# Substitutions in a nanobody against an Omp19-domain protein

The surface this nanobody covers is a patch of β-strands bearing aromatic side chains, bordered by loops rich in glycine, proline and leucine. It belongs to an alkaline proteinase inhibitor/outer membrane lipoprotein Omp19 domain-containing protein from Rhodobacterales.

Target sequence: MRALLLLLTLATPVRAQDAITADEFQAHVEGRTLTYGAPGQPPYGIEHYFPNRRVIWAFLGSDDCLEGTWHAKGPPESPAICFDYEDDLGPQCWRFFRDGDGLRAEFLGEGGGLTLYELKDEENGLVCGGVGV

Starting nanobody: QVQLQESGGGLVQAGGSLRLSCAASGYTSSIVSMGWYRQAPGKEREFVAAIAKNGITWYADSVKGRFTISRDNAKNTVYLQMNSLKPEDTAVYYCAAFAPIGRIATYYWGQGTQVTVSS

All structures and outcomes here are computed, with variants judged on their predicted interfaces and nothing measured. Residues are numbered sequentially along each chain. Each round alters the template, the best nanobody so far.

At the start, framework F47 and CDR2 A50 and W58 gather around target P42, while CDR3 reaches target Y44, F59, F107 and L114.

## Round 1: N54H/W58I

Predicted affinity falls sharply with N54H/W58I. In the template, CDR2 N54 rests against target G61, and W58 covers target P42, P43 and L60. Isoleucine lacks the broad ring that suits prolines, a plausible cost, but the variant has no reliable pose to inspect.

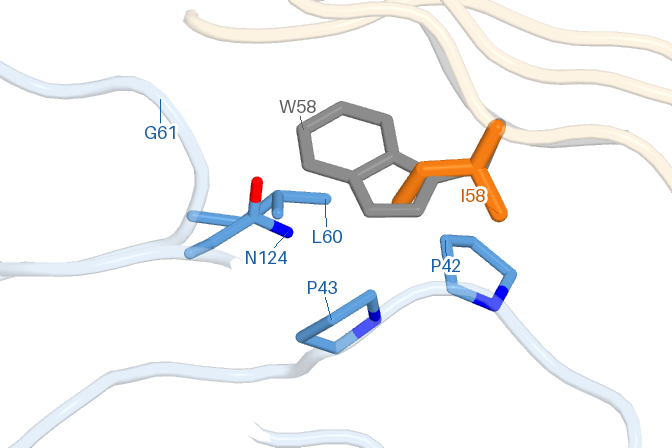
W58I, with the variant laid onto the template's pose, shows the old side chain in gray, the new in orange and target residues including P42, P43 and L60 in blue. The close-ups each come from a single predicted structure, whose polar contacts are dashed; the text counts only contacts that most of the models share.

## Round 2: N54D/F98M

N54D/F98M scores below the template. Aspartate brings a charge beside target G61, and methionine replaces a CDR3 ring that lies against target Y44. The complex cannot be modelled with confidence, so the cause stays open.

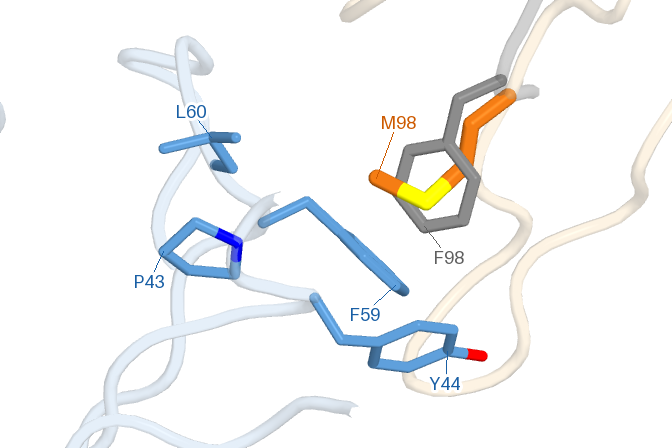
F98M is shown with target P43, Y44, F59 and L60.

## Round 3: A52M/G102V

The modelled interaction gets much weaker with A52M/G102V. CDR2 A52 and CDR3 G102 only graze target G61 and L89, respectively. Larger residues may crowd these spots or bend the loops, though the variant's placement is too uncertain to tell.

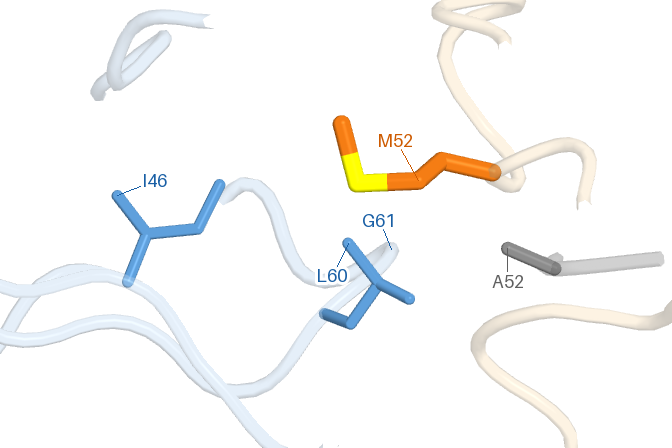
A52M is shown with target I46, L60 and G61.

## Round 4: I56M/F98M

I56M/F98M leaves predicted affinity about the same. CDR2 position 56 remains peripheral, and M98 merely brushes target Y44 and L60. Binder V32 gains contact with target S62 and Y37 hydrogen-bonds to target Q41, while R103 loses its bond to the target G90 backbone. These changes may cancel, and the template stays.

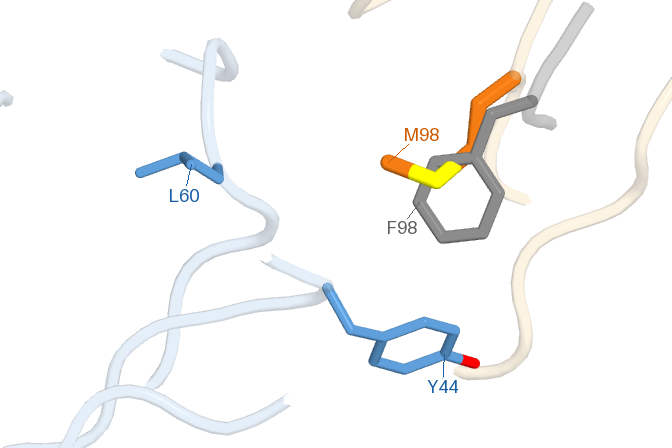
F98M is shown with target Y44 and L60.

## Round 5: N54H/F98Y

N54H/F98Y is far inferior by the score. Both side chains grow, at positions that meet target G61 and Y44, and no dependable pose emerges. N54H has now appeared in two large losses, but never alone.

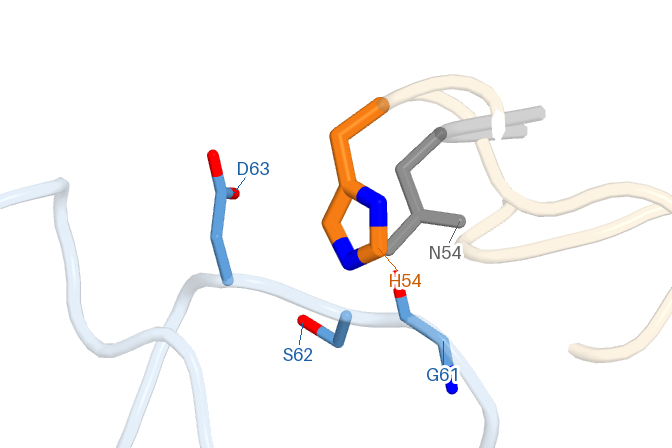
N54H is shown with target G61, S62 and D63.

## Round 6: V32T/I101R

Predicted affinity rises with V32T/I101R. In CDR1, V32 hardly reaches target L60, whereas T32 hydrogen-bonds to its backbone and contacts target G61 and S62. Threonine is similar in size but adds a hydroxyl, which suits exposed backbone. Binder F98 also gains contact with target F59 and L60. CDR3 position 101 has no stable partner before or after, though it may contribute indirectly. Both substitutions enter the template.

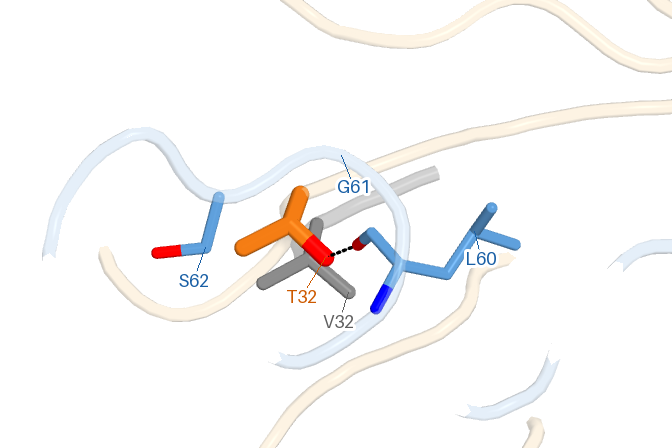
V32T is shown with target L60, G61 and S62.

## Round 7: A52S/R103Y

The predicted effect of A52S/R103Y is negative. Position 52 still skims target G61. In CDR3, Y103 lies against target L89, Q92 and F107 but lacks arginine's hydrogen bond to the L89 backbone, and binder I104 leaves target L114. The new ring contacts apparently do not compensate.

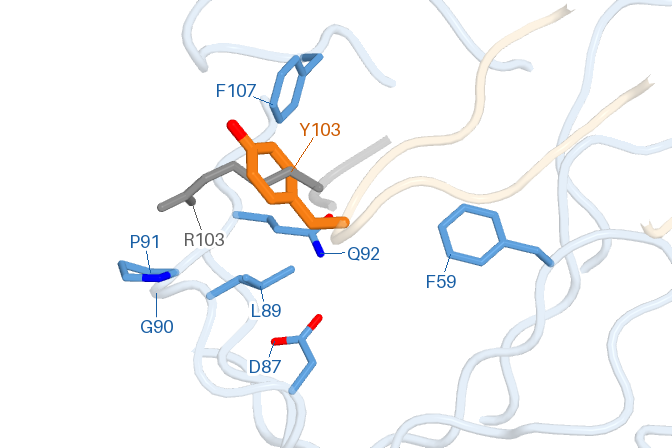
R103Y is shown with target residues including L89, Q92 and F107.

## Round 8: W58L/R103Q

W58L/R103Q scores far below the template. It removes the ring covering target P42 and P43 and shortens the side chain that bonds to the target L89 backbone. Either could matter, and no trustworthy pose is available to separate them.

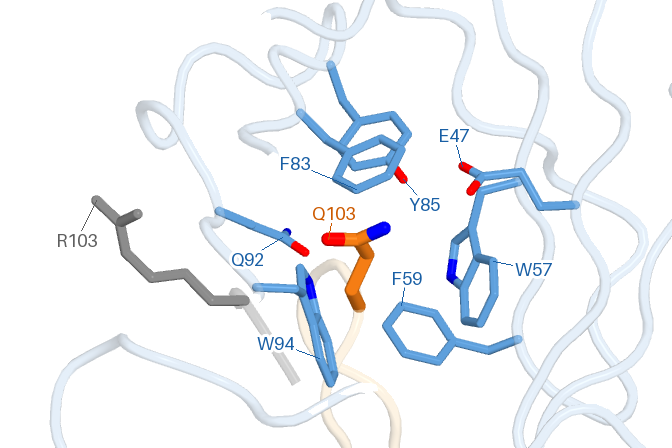
R103Q, with the variant laid onto the template's pose, is shown with target residues including E47, W57, Y85 and W94.

## Round 9: S33I/I104D

With S33I/I104D, predicted affinity drops steeply. In the template, CDR1 S33 touches target L60 and CDR3 I104 sits against target F107 and L114. Aspartate is probably costly to bury in that hydrophobic patch, although the variant cannot be placed reliably.

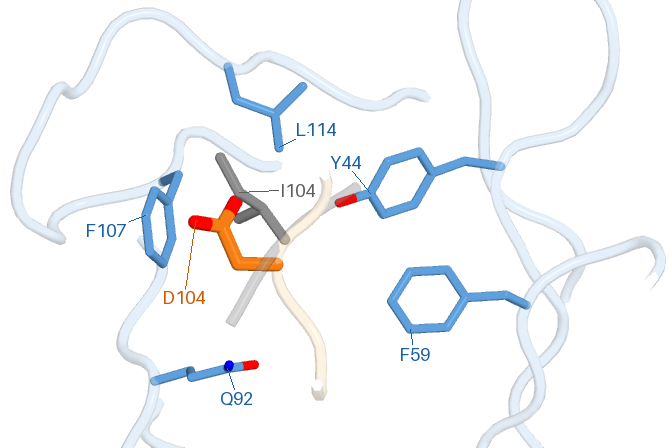
I104D is shown with target Y44, F59, Q92, F107 and L114.

## Round 10: A99V/T106I

The modelled interaction gets stronger with A99V/T106I, and both are carried forward. Neither CDR3 position holds a lasting target contact before or after, so they may act by shaping the loop. Binder A52 and N54 gain contact with target G61, and the R101 backbone bonds to target Q92. Meanwhile, T32 loses its bond to target L60 and its contacts with G61 and S62.

In this new template, binder R103 occupies a pocket lined by target W57, F83, Y85 and W94. It forms a salt bridge with target E47 and hydrogen bonds with target Y49 and Y85.

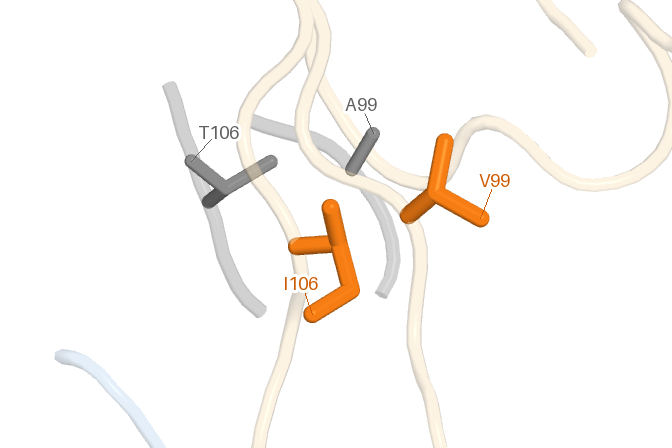
A99V and T106I are shown, with no target residue close enough to draw.

## Round 11: A52N/Y107W

A52N/Y107W is inferior by the score. N52 hydrogen-bonds to the backbone of target G61, but binder N54 stops resting against that glycine. In CDR3, W107 loses tyrosine's light touch on target Q41. An added hydrogen bond does not guarantee a net gain.

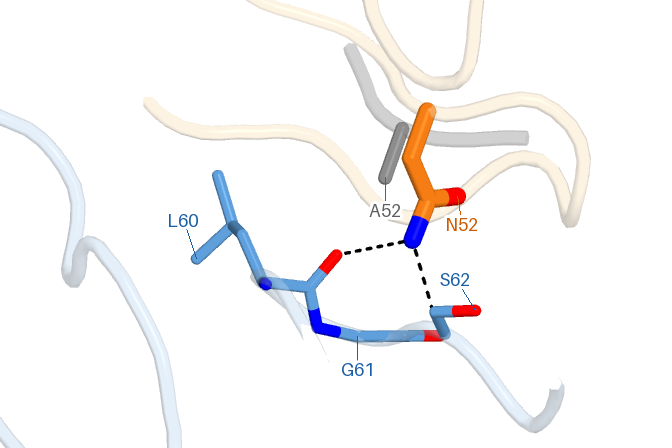
A52N is shown with target L60, G61 and S62.

## Round 12: F98I/R103I

Predicted affinity falls with F98I/R103I. Position 98 loses contact with target Y44 and F59. I103 still meets target W57, Y85 and W94 and makes backbone hydrogen bonds, but cannot reproduce arginine's polar links to target E47, Y49 and Y85. Both losses may contribute.

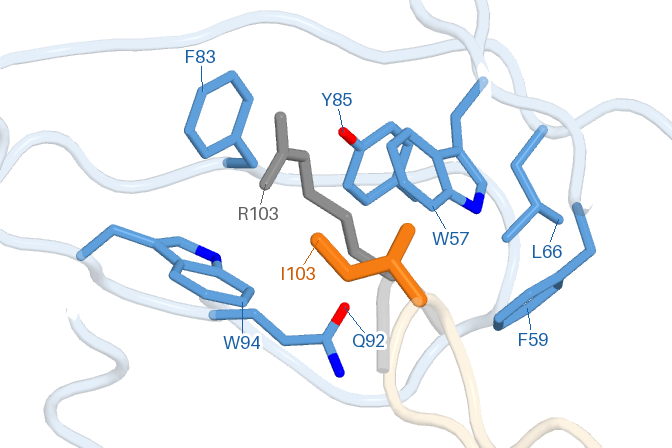
R103I is shown with target residues including W57, Y85 and W94.

## Round 13: N54I/R103N

N54I/R103N has a strongly negative predicted effect. I54 touches target G61 and V127 but loses the hydrogen bond to the G61 backbone. N103 bonds to target Q92, yet this short, neutral residue gives up the salt bridge to target E47, suggesting that polarity alone is insufficient.

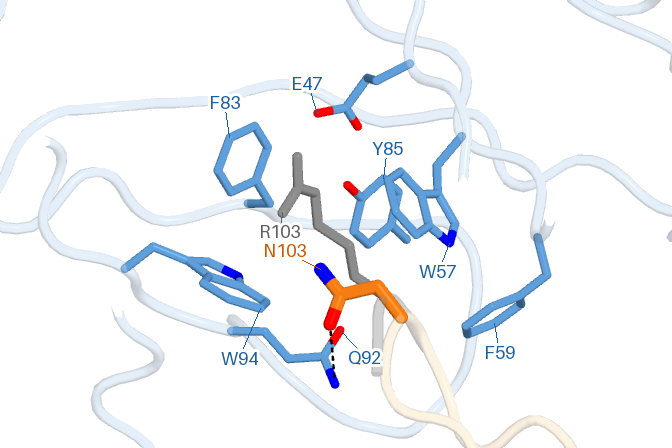
R103N is shown with target residues including E47, W57 and Q92.

## Round 14: I56M/F98M

On the current template, I56M/F98M is superior by the score and is kept. M56 brushes target G61. M98 retains target F59 but releases Y44, against which binder A105 now settles. The same pair is neutral in round 4, so its value depends on the surrounding sequence. Perhaps flexible methionine suits the rearranged CDR3.

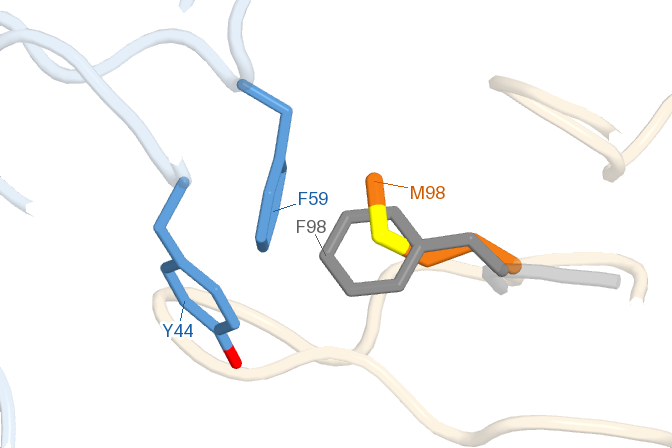
F98M is shown with target Y44 and F59.

## Round 15: K53Y/R103S

The modelled interaction weakens with K53Y/R103S. CDR2 position 53 trades a salt bridge with target D64 for a glancing contact with G61. S103 bonds to target Y44 and Q92 but does not reach E47. Losing charge pairing is a likely explanation, though the share of each site is unknown.

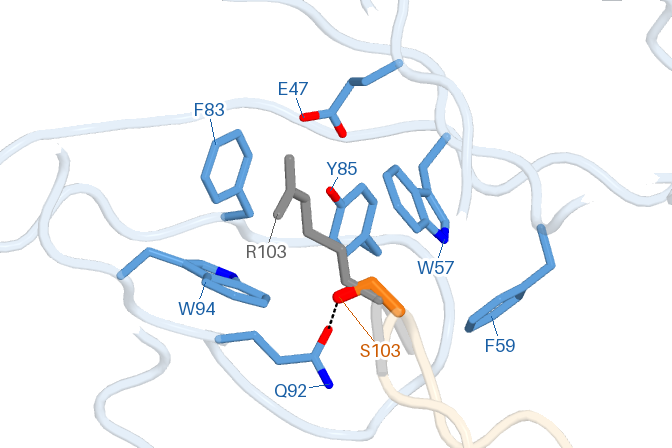
R103S is shown with target residues including E47, Y85 and Q92.

## Round 16: A52S/P100T

A52S/P100T scores far below the template. S52 adds a hydrogen bond to the target G61 backbone and T100 keeps proline's contact with target F59, while binder R103 loses its bond to target Y49. These modest changes do not explain so large a drop. Proline's rigidity may help hold CDR3 in shape.

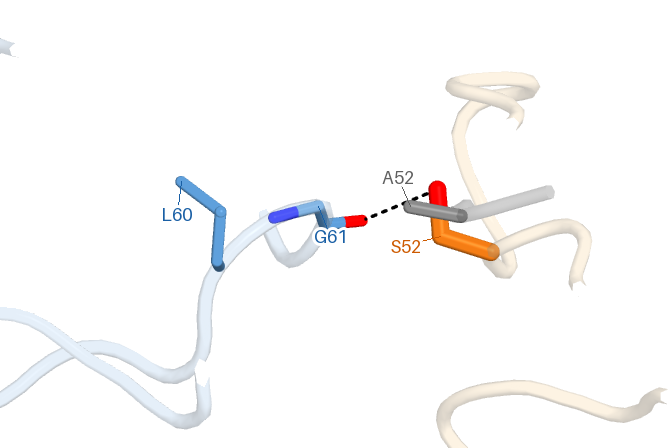
A52S is shown with target L60 and G61.

## Round 17: M56K/I104F

M56K/I104F brings a large fall in predicted affinity. Position 56 stays marginal, now near target N124. Where I104 nestles among target W94, F107 and L114, F104 meets only F107, and binder R103 loses its bond to target Y49. The larger ring may fit poorly and disturb its neighbour.

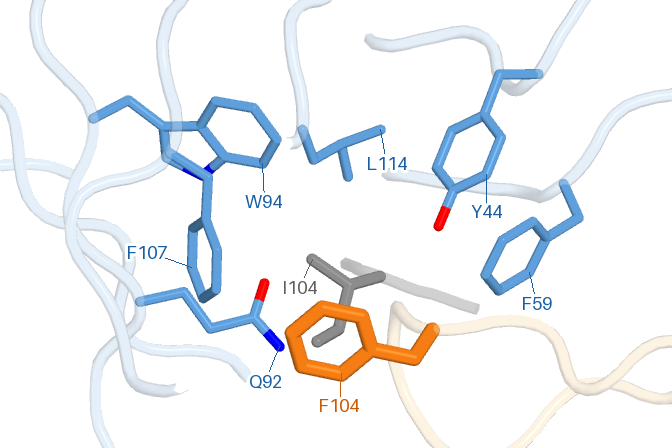
I104F is shown with target residues including W94, F107 and L114.

## The design with V32T/I56M/F98M/A99V/I101R/T106I

The best design combines the substitutions of rounds 6, 10 and 14. It scores far above the start, and its interface is predicted with moderate confidence.

Final sequence: QVQLQESGGGLVQAGGSLRLSCAASGYTSSITSMGWYRQAPGKEREFVAAIAKNGMTWYADSVKGRFTISRDNAKNTVYLQMNSLKPEDTAVYYCAAMVPRGRIAIYYWGQGTQVTVSS

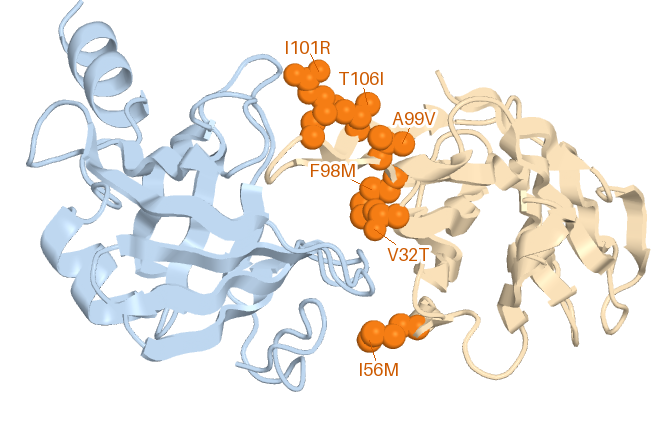
The whole complex shows the target in pale blue and the nanobody in pale orange, with side chains that differ from the start as orange spheres.

## What this target wants from a binder

Since substitutions come in pairs, preferences at single positions are inferences. The predictions favor arginine at binder position 103, long enough to lie among target W57, F83, Y85 and W94 while pairing with E47. Beside it, they favor a branched hydrophobic I104 against target F107 and L114, a rigid P100 on target F59 and a small A105 at target Y44. Methionine at 98, paired with M56, helps in the background containing T32, V99, R101 and I106.

In CDR2, the predictions favor the broad W58 ring over target P42 and P43, a positive K53 opposite target D64, and compact A52 and N54 beside target G61. Every variant replacing binder A52, N54, W58, R103 or I104 scores lower. The changes to avoid, by these predictions, are removing the charge at 103, adding charge or aromatic bulk at 104, shrinking W58 and enlarging A52.